# Side-chain swaps in a minibinder against a histidine kinase

The target is a histidine kinase from Burkholderiaceae, possibly just one domain of the full protein.

Target sequence: MSTILLVDDEVDSLWLLQIILEGRGYRILLAEGGEAALDKAARYLPDLIVTDWNMPGMDGIALCERLKFYPALAQIPVVMASGRVPPKEKSTLWNVFLSKPVDVDALESAIDSLLAKRLSSPQTRVNVPAPAFSRWQPISSKLWA

The starting binder is a helical miniprotein of 63 residues: SLEAARAHLAHLRHVLATLLSKYPEDKRERMKDDPMRGMVEGFKALLEFKIARAERRVARLEQ

A model of the two together, with the target as the first chain:
């Protein structure tokens, strides 16, 4: 079962996509902003991230930059959604771009395609048991900040 | 502002329309043993409440 992290500061959009994608058999994690998304990505190592660009505080581009900084997170495929044309020089930060309003069928297809490529990767075998972060552990996963 | 209120209402209507396109009434009736049915019906009801509130706000600002 693949885990998807959905990132958007607009909660009705998050809940819509959660319901649709859970209906497709995915496990869904939600984040209402870039900082929460980064924390959840580090904690749960999702198989894919779908993020909005325009968010207060850490926006979607900044989130992608932070993900690429950490080797454990850099391989997670990213779908970026925006009503604005993205800067050409930043296009290597995400794997797929979808214009808003997001076509749900296009989103489902992008997710399926990206997850199919990822399943052939050793990274998909990483296991992080909950609540692993509530116990003492070596300072390995957080040193990369 | 009236423009912002109208945009918010349009957004909520779009979210509800998308939900109902994916989960039309006949599909929801067939989901009686599916735990997703409660999530869909609950979110539908919440959206309907938010839309009614947004409609009243737009009406007040149009006066």
């Amino acid at each position: 079962m693949s885990t998807i992290l959905l990132v958007d500061d607009e909660v009705d959009s998050l809940w819509l996509l959660q319901i649709i994608l859970e209906g497709r058999g995915y496990r869904i994690l939600l984040a209402e902003g870039g900082e929460a998304a980064l924390d959840k990505a580090a904690r749960y190592l999702p198989d894919l991230i779908v993020t909005d660009w325009n968010m207060p505080g850490m926006d979607g581009i900044a989130l992608c930059e932070r993900l690429k900084f950490y080797p454990a997170l850099a391989q997670i495929p990213v779908v970026m959604a925006s009503g604005r044309v993205p800067p050409k020089e930043k296009s290597t930060l995400w794997n797929v771009f979808l214009s808003k309003p997001v076509d749900v069928d296009a989103l489902e297809s992008a997710i399926d395609s990206l997850l199919a490529k990822r399943l052939s990767s050793p990274q998909t075998r990483v296991n992080v048991p909950a609540p692993a972060f509530s116990r003492w552990q070596p300072i390995s996963s957080k040193l990369w900040a | 502002s009236l423009e912002a209120a109208r945009a918010h209402l349009a957004h909520l209507r779009h979210v509800l329309a998308t939900l109902l396109s994916k989960y039309p009434e006949d599909k929801r009736e067939r989901m009686k043993d599916d735990p997703m049915r409660g999530m869909v019906e609950g979110f539908k009801a919440l959206l309907e409440f938010k839309i009614a509130r947004a409609e009243r706000r737009v009406a007040r600002l149009e006066q």

The site centres on a target helix presenting Trp15, Leu16, Ile19 and Ile20, with acidic Glu10 and Asp12 at one end and Glu22 at the other. Another target helix contributes Val104, Asp105 and Glu108. The binder meets this surface with its first and third helices and a loop residue.

The binding effects described here, like the structures behind them, are computed rather than measured. Each mutant is made from, and compared with, the best design so far, the incumbent.

## 1. L19F

L19F is predicted to weaken binding greatly. Leu19, in the binder's first helix, rests against target Leu16, but with phenylalanine there the complex cannot be modelled reliably. The swap keeps the position hydrophobic, so the likely trouble is the ring's size or shape. The starting design remains the incumbent.

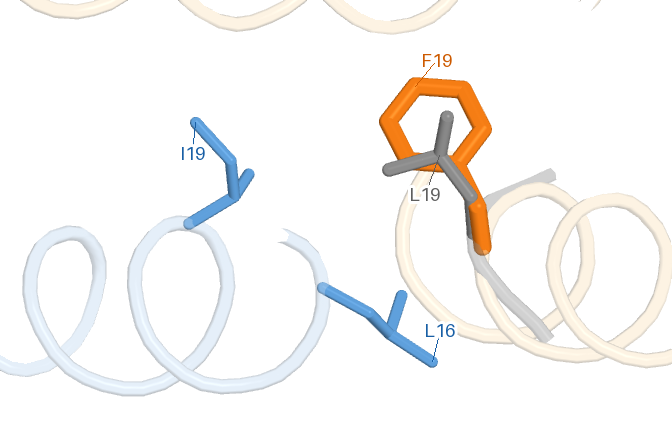
L19F beside target Leu16 and Ile19, with the old side chain gray, the new one orange and target residues blue. Throughout, dashed lines are the polar contacts of just the one model drawn; the text goes by what most predictions agree on, which may be fewer bonds.

## 2. K22L

Predicted binding is much weaker with K22L, and the swap is dropped. Binder Lys22 lies against target Ile20 and Val104 while forming salt bridges to Asp105 and Glu108. Leucine keeps only the Ile20 contact. Lysine seems suited to this boundary because its hydrocarbon stem can cover nonpolar surface while its charged tip reaches the acids.

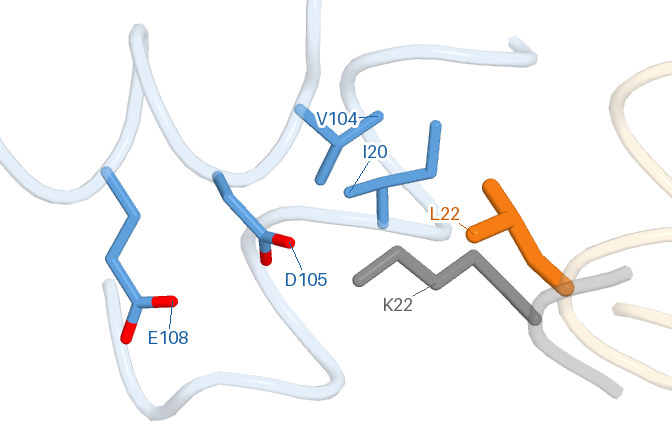
K22L with target Ile20, Val104, Asp105 and Glu108.

## 3. V15E

The V15E mutant is expected to be a far weaker binder. Binder Val15 contacts target Leu16, whereas the glutamate version has no dependable placement on the target. A carboxylate is probably unwelcome against a leucine, especially with target Glu10 and Asp12 nearby. The incumbent stands.

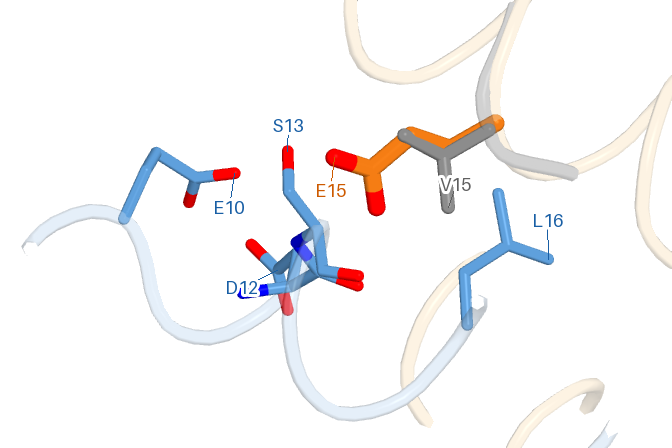
V15E overlaid on the earlier design's pose, with target Glu10, Asp12, Ser13 and Leu16.

## 4. M36Q

M36Q is predicted to strengthen binding, and this mutant becomes the incumbent. Met36, in the binder's third helix, leans on target Ile19 and Glu22. Glutamine trades that packing for a hydrogen bond to the backbone of Ile19. Carbonyls near the end of a helix are often accessible, which may explain why an amide donor serves better here than methionine.

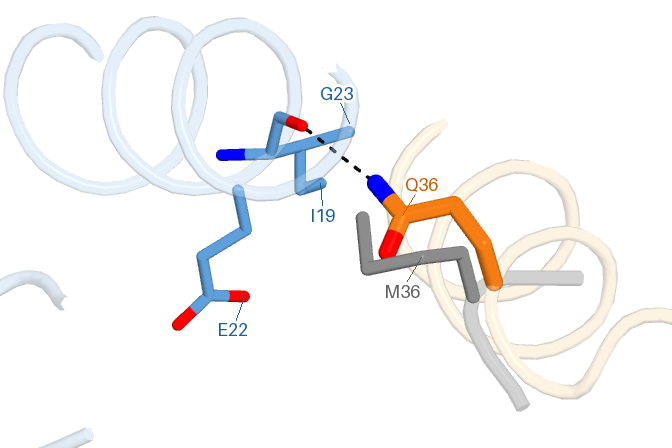
M36Q with target Ile19, Glu22 and Gly23.

## 5. L19V

L19V is predicted to be strongly deleterious and is not kept. Where binder Leu19 sits against target Leu16, the shorter valine scarcely reaches it. A new contact between binder Leu46 and target Trp144 does not compensate. Taken with the phenylalanine result, this suggests a space closely fitted to leucine.

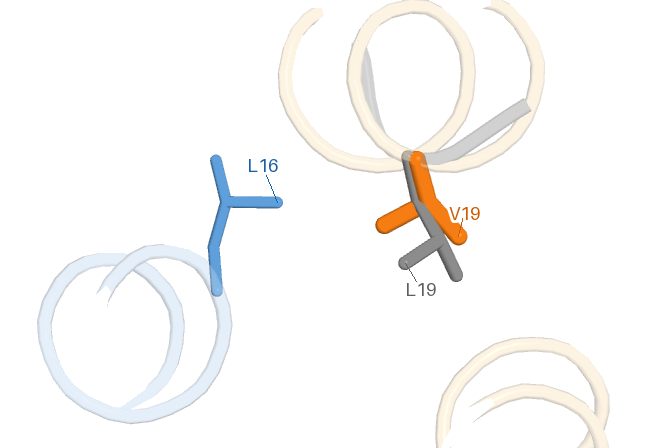
L19V near target Leu16, with the old binder superposed on the new pose.

## 6. F43Y

With F43Y, predicted binding is weaker, so phenylalanine stays. Binder Phe43 nestles among target Asp12, Trp15, Leu16 and Ile19. Tyrosine preserves that packing and adds hydrogen bonds to the side chain and backbone of Asp12, but binder Tyr23 loses its bond to the backbone of target Ile19. That loss, or the cost of stripping water from the new hydroxyl, may outweigh the gain.

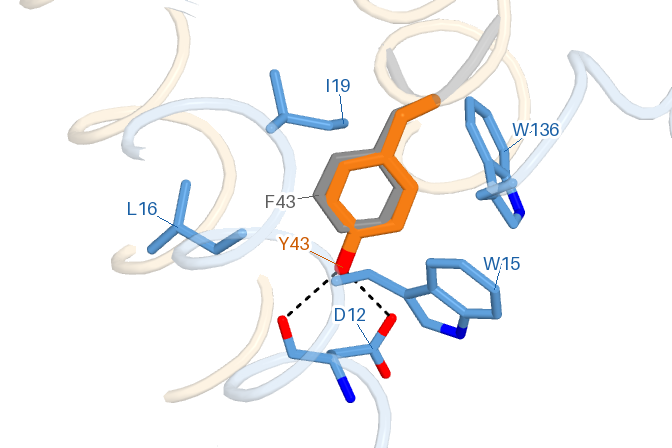
F43Y among target Asp12, Trp15, Leu16, Ile19 and Trp136, with the old binder superposed on the new pose.

## 7. Y23T

Y23T is predicted to weaken binding sharply and is set aside. In the incumbent, Tyr23 reaches from a binder loop to cover target Ile19 and Ile20 and hydrogen-bond to the Ile19 backbone. Threonine only grazes Ile19. It too has a hydroxyl, but presumably on too short a side chain to span the gap.

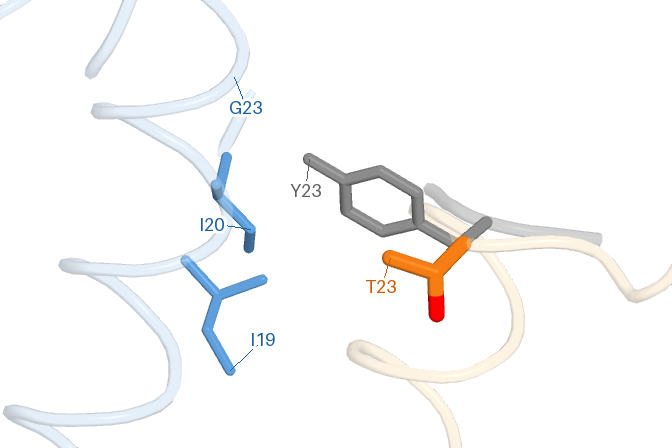
Y23T with target Ile19, Ile20 and Gly23.

## 8. V40A

A much weaker binder is expected from V40A, so valine is retained. Either residue at binder position 40 makes only glancing contact with target Ile19. The mutant even gains packing, from binder Gln36 to target Glu22 and Gly23 and from binder Met39 to target Ile19. These contacts do not explain the result; perhaps valine supports the binder's own fold.

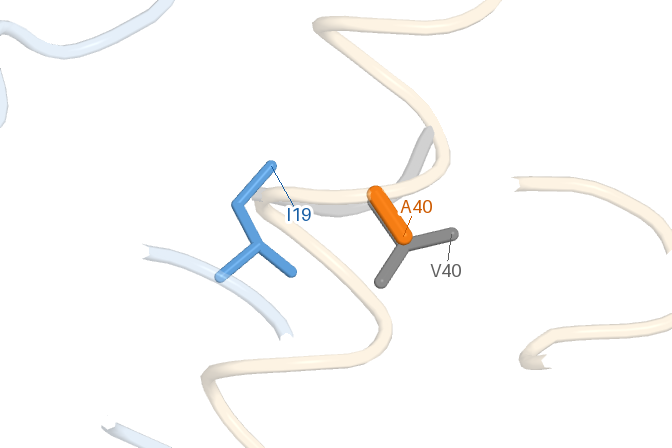
V40A near target Ile19, with the old binder superposed on the new pose.

## 9. M39W

M39W is predicted to be highly deleterious, leaving the incumbent in place. Binder Met39 just brushes target Ile19 and Glu22, and tryptophan does no more despite its bulk. The contacts again offer no clear cause, though a rigid indole may be harder to accommodate than a flexible methionine.

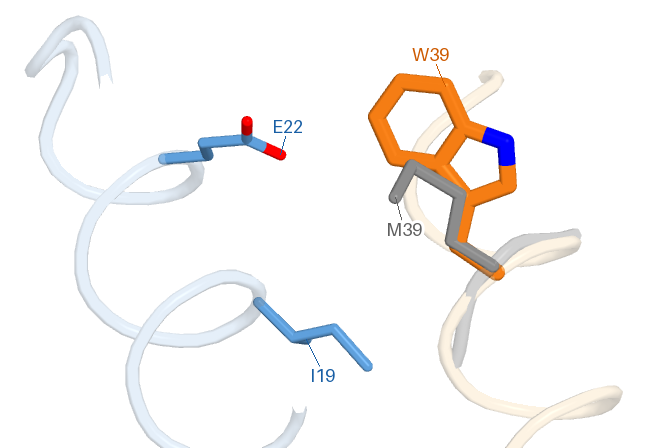
M39W with target Ile19 and Glu22.

## 10. T18W

Predicted binding is far weaker for T18W, which is discarded. Thr18, in the binder's first helix, lies against target Leu16, and replacing it with tryptophan leaves the binding mode uncertain. The helices plausibly approach too closely here to admit so large a ring.

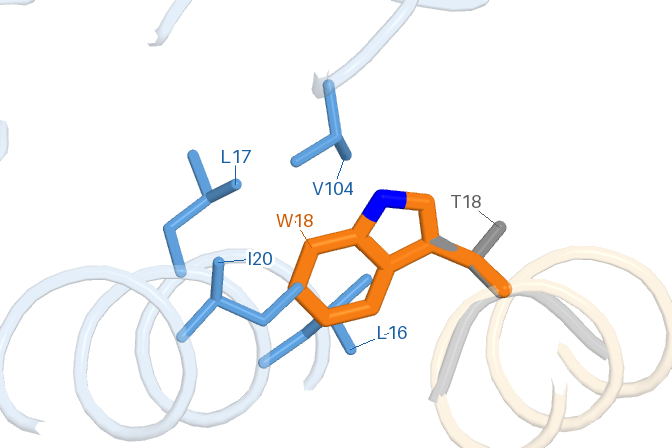
T18W overlaid on the earlier design's pose, with target Leu16, Leu17, Ile20 and Val104.

## 11. L19E

The L19E swap is predicted to weaken binding severely. It replaces the binder leucine touching target Leu16 with a charged residue, and no convincing complex emerges. Burying a carboxylate on this nonpolar patch would probably be costly. Leucine stays, having now outperformed a larger, a smaller and a charged replacement.

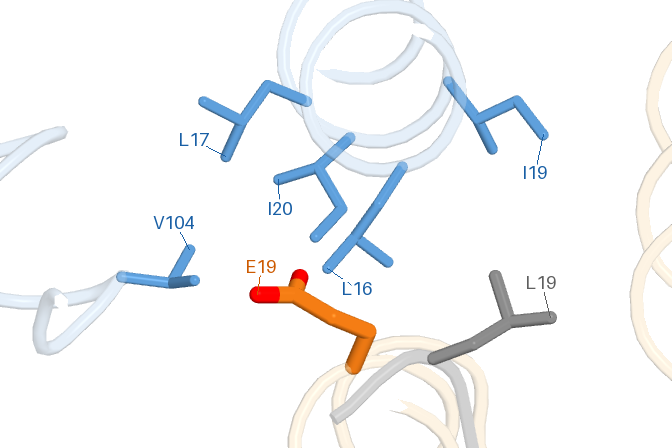
L19E overlaid on the earlier design's pose, with target Leu16, Leu17, Ile19, Ile20 and Val104.

## 12. K50V

K50V is expected to give a much weaker binder and is not carried forward. Lys50, in the binder's third helix, lies alongside target Asp12 and forms a salt bridge with it. The valine mutant cannot be placed with confidence. Losing the charge pair is a likely cause, although valine's shorter reach and lower helix propensity could also contribute.

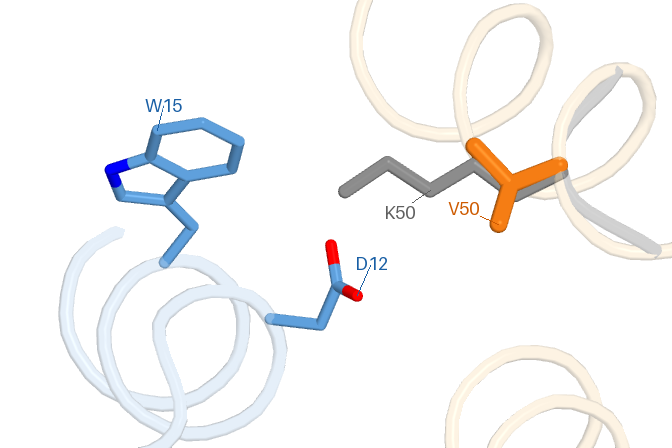
K50V overlaid on the earlier design's pose, with target Asp12 and Trp15.

## 13. Y23I

For Y23I, predicted binding is much weaker, and tyrosine remains. Isoleucine hardly meets target Ile19, giving up both binder Tyr23's hydrogen bond to that residue's backbone and its packing against target Ile19 and Ile20. Neither a small polar residue nor an aliphatic one substitutes, which suggests the position depends on tyrosine's reach, probably with both ring and hydroxyl.

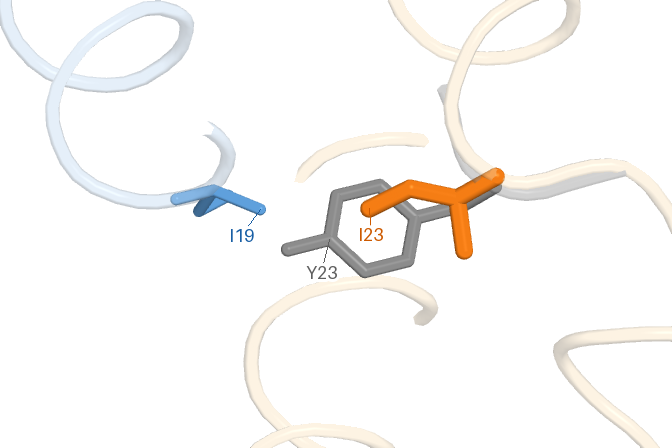
Y23I near target Ile19, with the old binder superposed on the new pose.

## 14. F43G

F43G is predicted to be severely deleterious, so the incumbent is unchanged. Glycine removes the binder ring that spans target Asp12, Trp15, Leu16 and Ile19, and the model no longer settles on a trustworthy arrangement. The swap probably leaves a hole in the interface and may also loosen the binder's third helix.

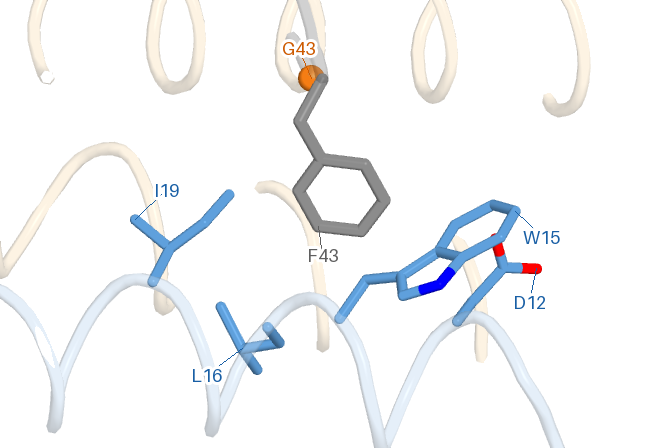
F43G overlaid on the earlier design's pose, with target Asp12, Trp15, Leu16 and Ile19.

## 15. V15L

The V15L mutant is expected to be a stronger binder and takes over as incumbent, with M36Q retained. Leucine keeps binder Val15's contact with target Leu16 and extends to target Asp12, although binder His11 stops packing against target Glu10. The longer side chain appears to fill spare room. Given the glutamate result, added length probably helps only if it is nonpolar.

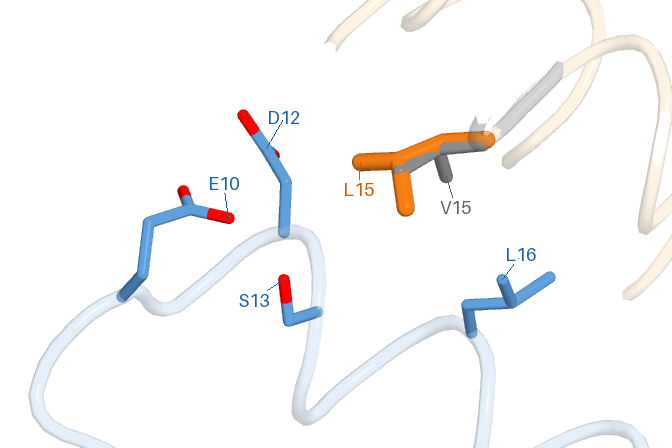
V15L with target Glu10, Asp12, Ser13 and Leu16.

## 16. S21R

S21R is predicted to be roughly neutral and is not adopted. Binder Ser21 has no consistent contact with the target, while arginine forms a salt bridge to target Asp105. That acid already pairs with binder Lys22, so another positive partner may add little.

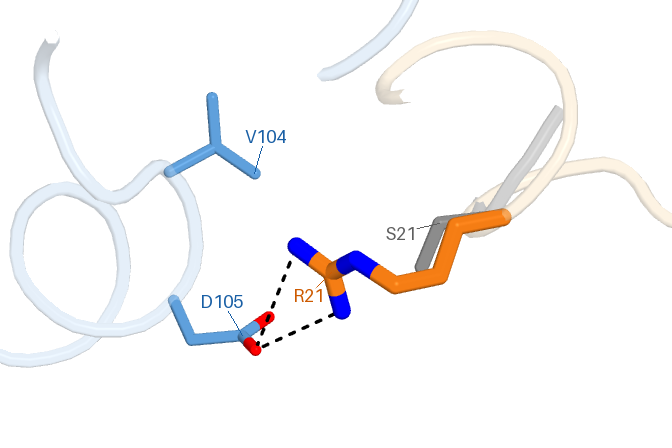
S21R near target Val104 and Asp105, with the old binder superposed on the new pose.

## 17. H8R

Predicted binding is essentially unchanged by H8R, and the incumbent holds. Binder His8 does not steadily engage the target, whereas arginine makes salt bridges to target Glu10 and Asp12. At the rim of the interface, that attraction may only just repay the cost of displacing water and ordering a long side chain.

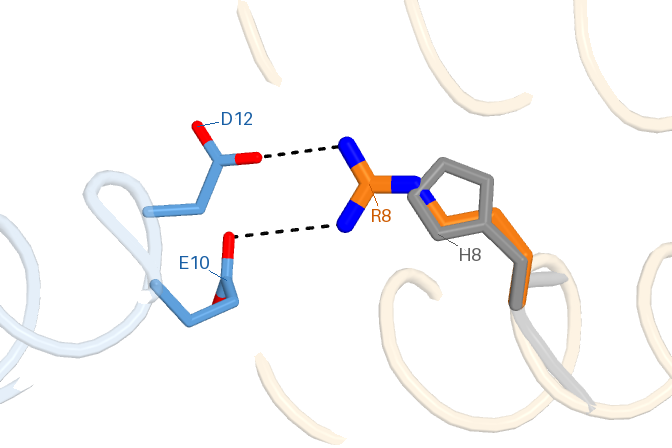
H8R near target Glu10 and Asp12, with the old binder superposed on the new pose.

## The resulting design

The best design overall is V15L/M36Q. It is predicted to bind far more strongly than the starting design, and its interface is modelled with confidence.

Final sequence: SLEAARAHLAHLRHLLATLLSKYPEDKRERMKDDPQRGMVEGFKALLEFKIARAERRVARLEQ

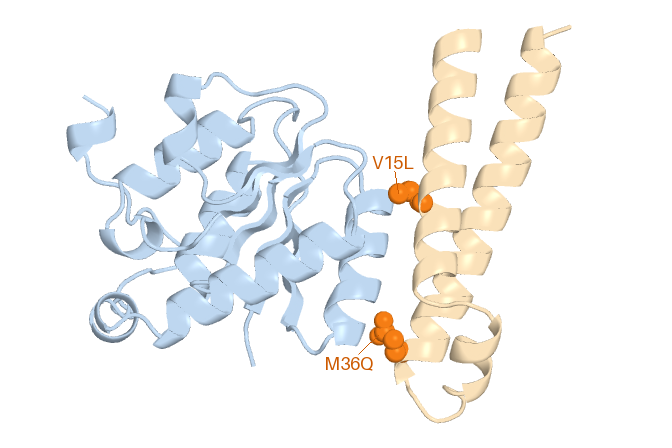
The whole final complex, with the target pale blue, the binder pale orange and side chains that differ from the start as orange spheres.

## What this target wants from a binder

The predictions favor closely fitted, largely nonpolar cover for the target helix around Leu16 and Ile19. On the binder, that means leucines at positions 15 and 19, a compact residue such as threonine at 18, and phenylalanine at 43, where an added hydroxyl is disfavored and removing the side chain much more so.

Around that core, they favor polar groups with the reach to meet specific partners. Binder Tyr23 and Gln36 hydrogen-bond to the backbone of target Ile19. Binder Lys22 combines packing with salt bridges to target Asp105 and Glu108, and binder Lys50 does likewise with target Asp12.

The predictions argue against negative charge at binder positions 15 and 19, bulky rings at 18, 19 and 39, shorter side chains at 19, 23, 40 and 43, and aliphatic replacements for Lys22 or Lys50. Extra salt bridges from binder positions 8 and 21 bring no clear predicted gain, so a new contact is not in itself a reason to expect stronger binding.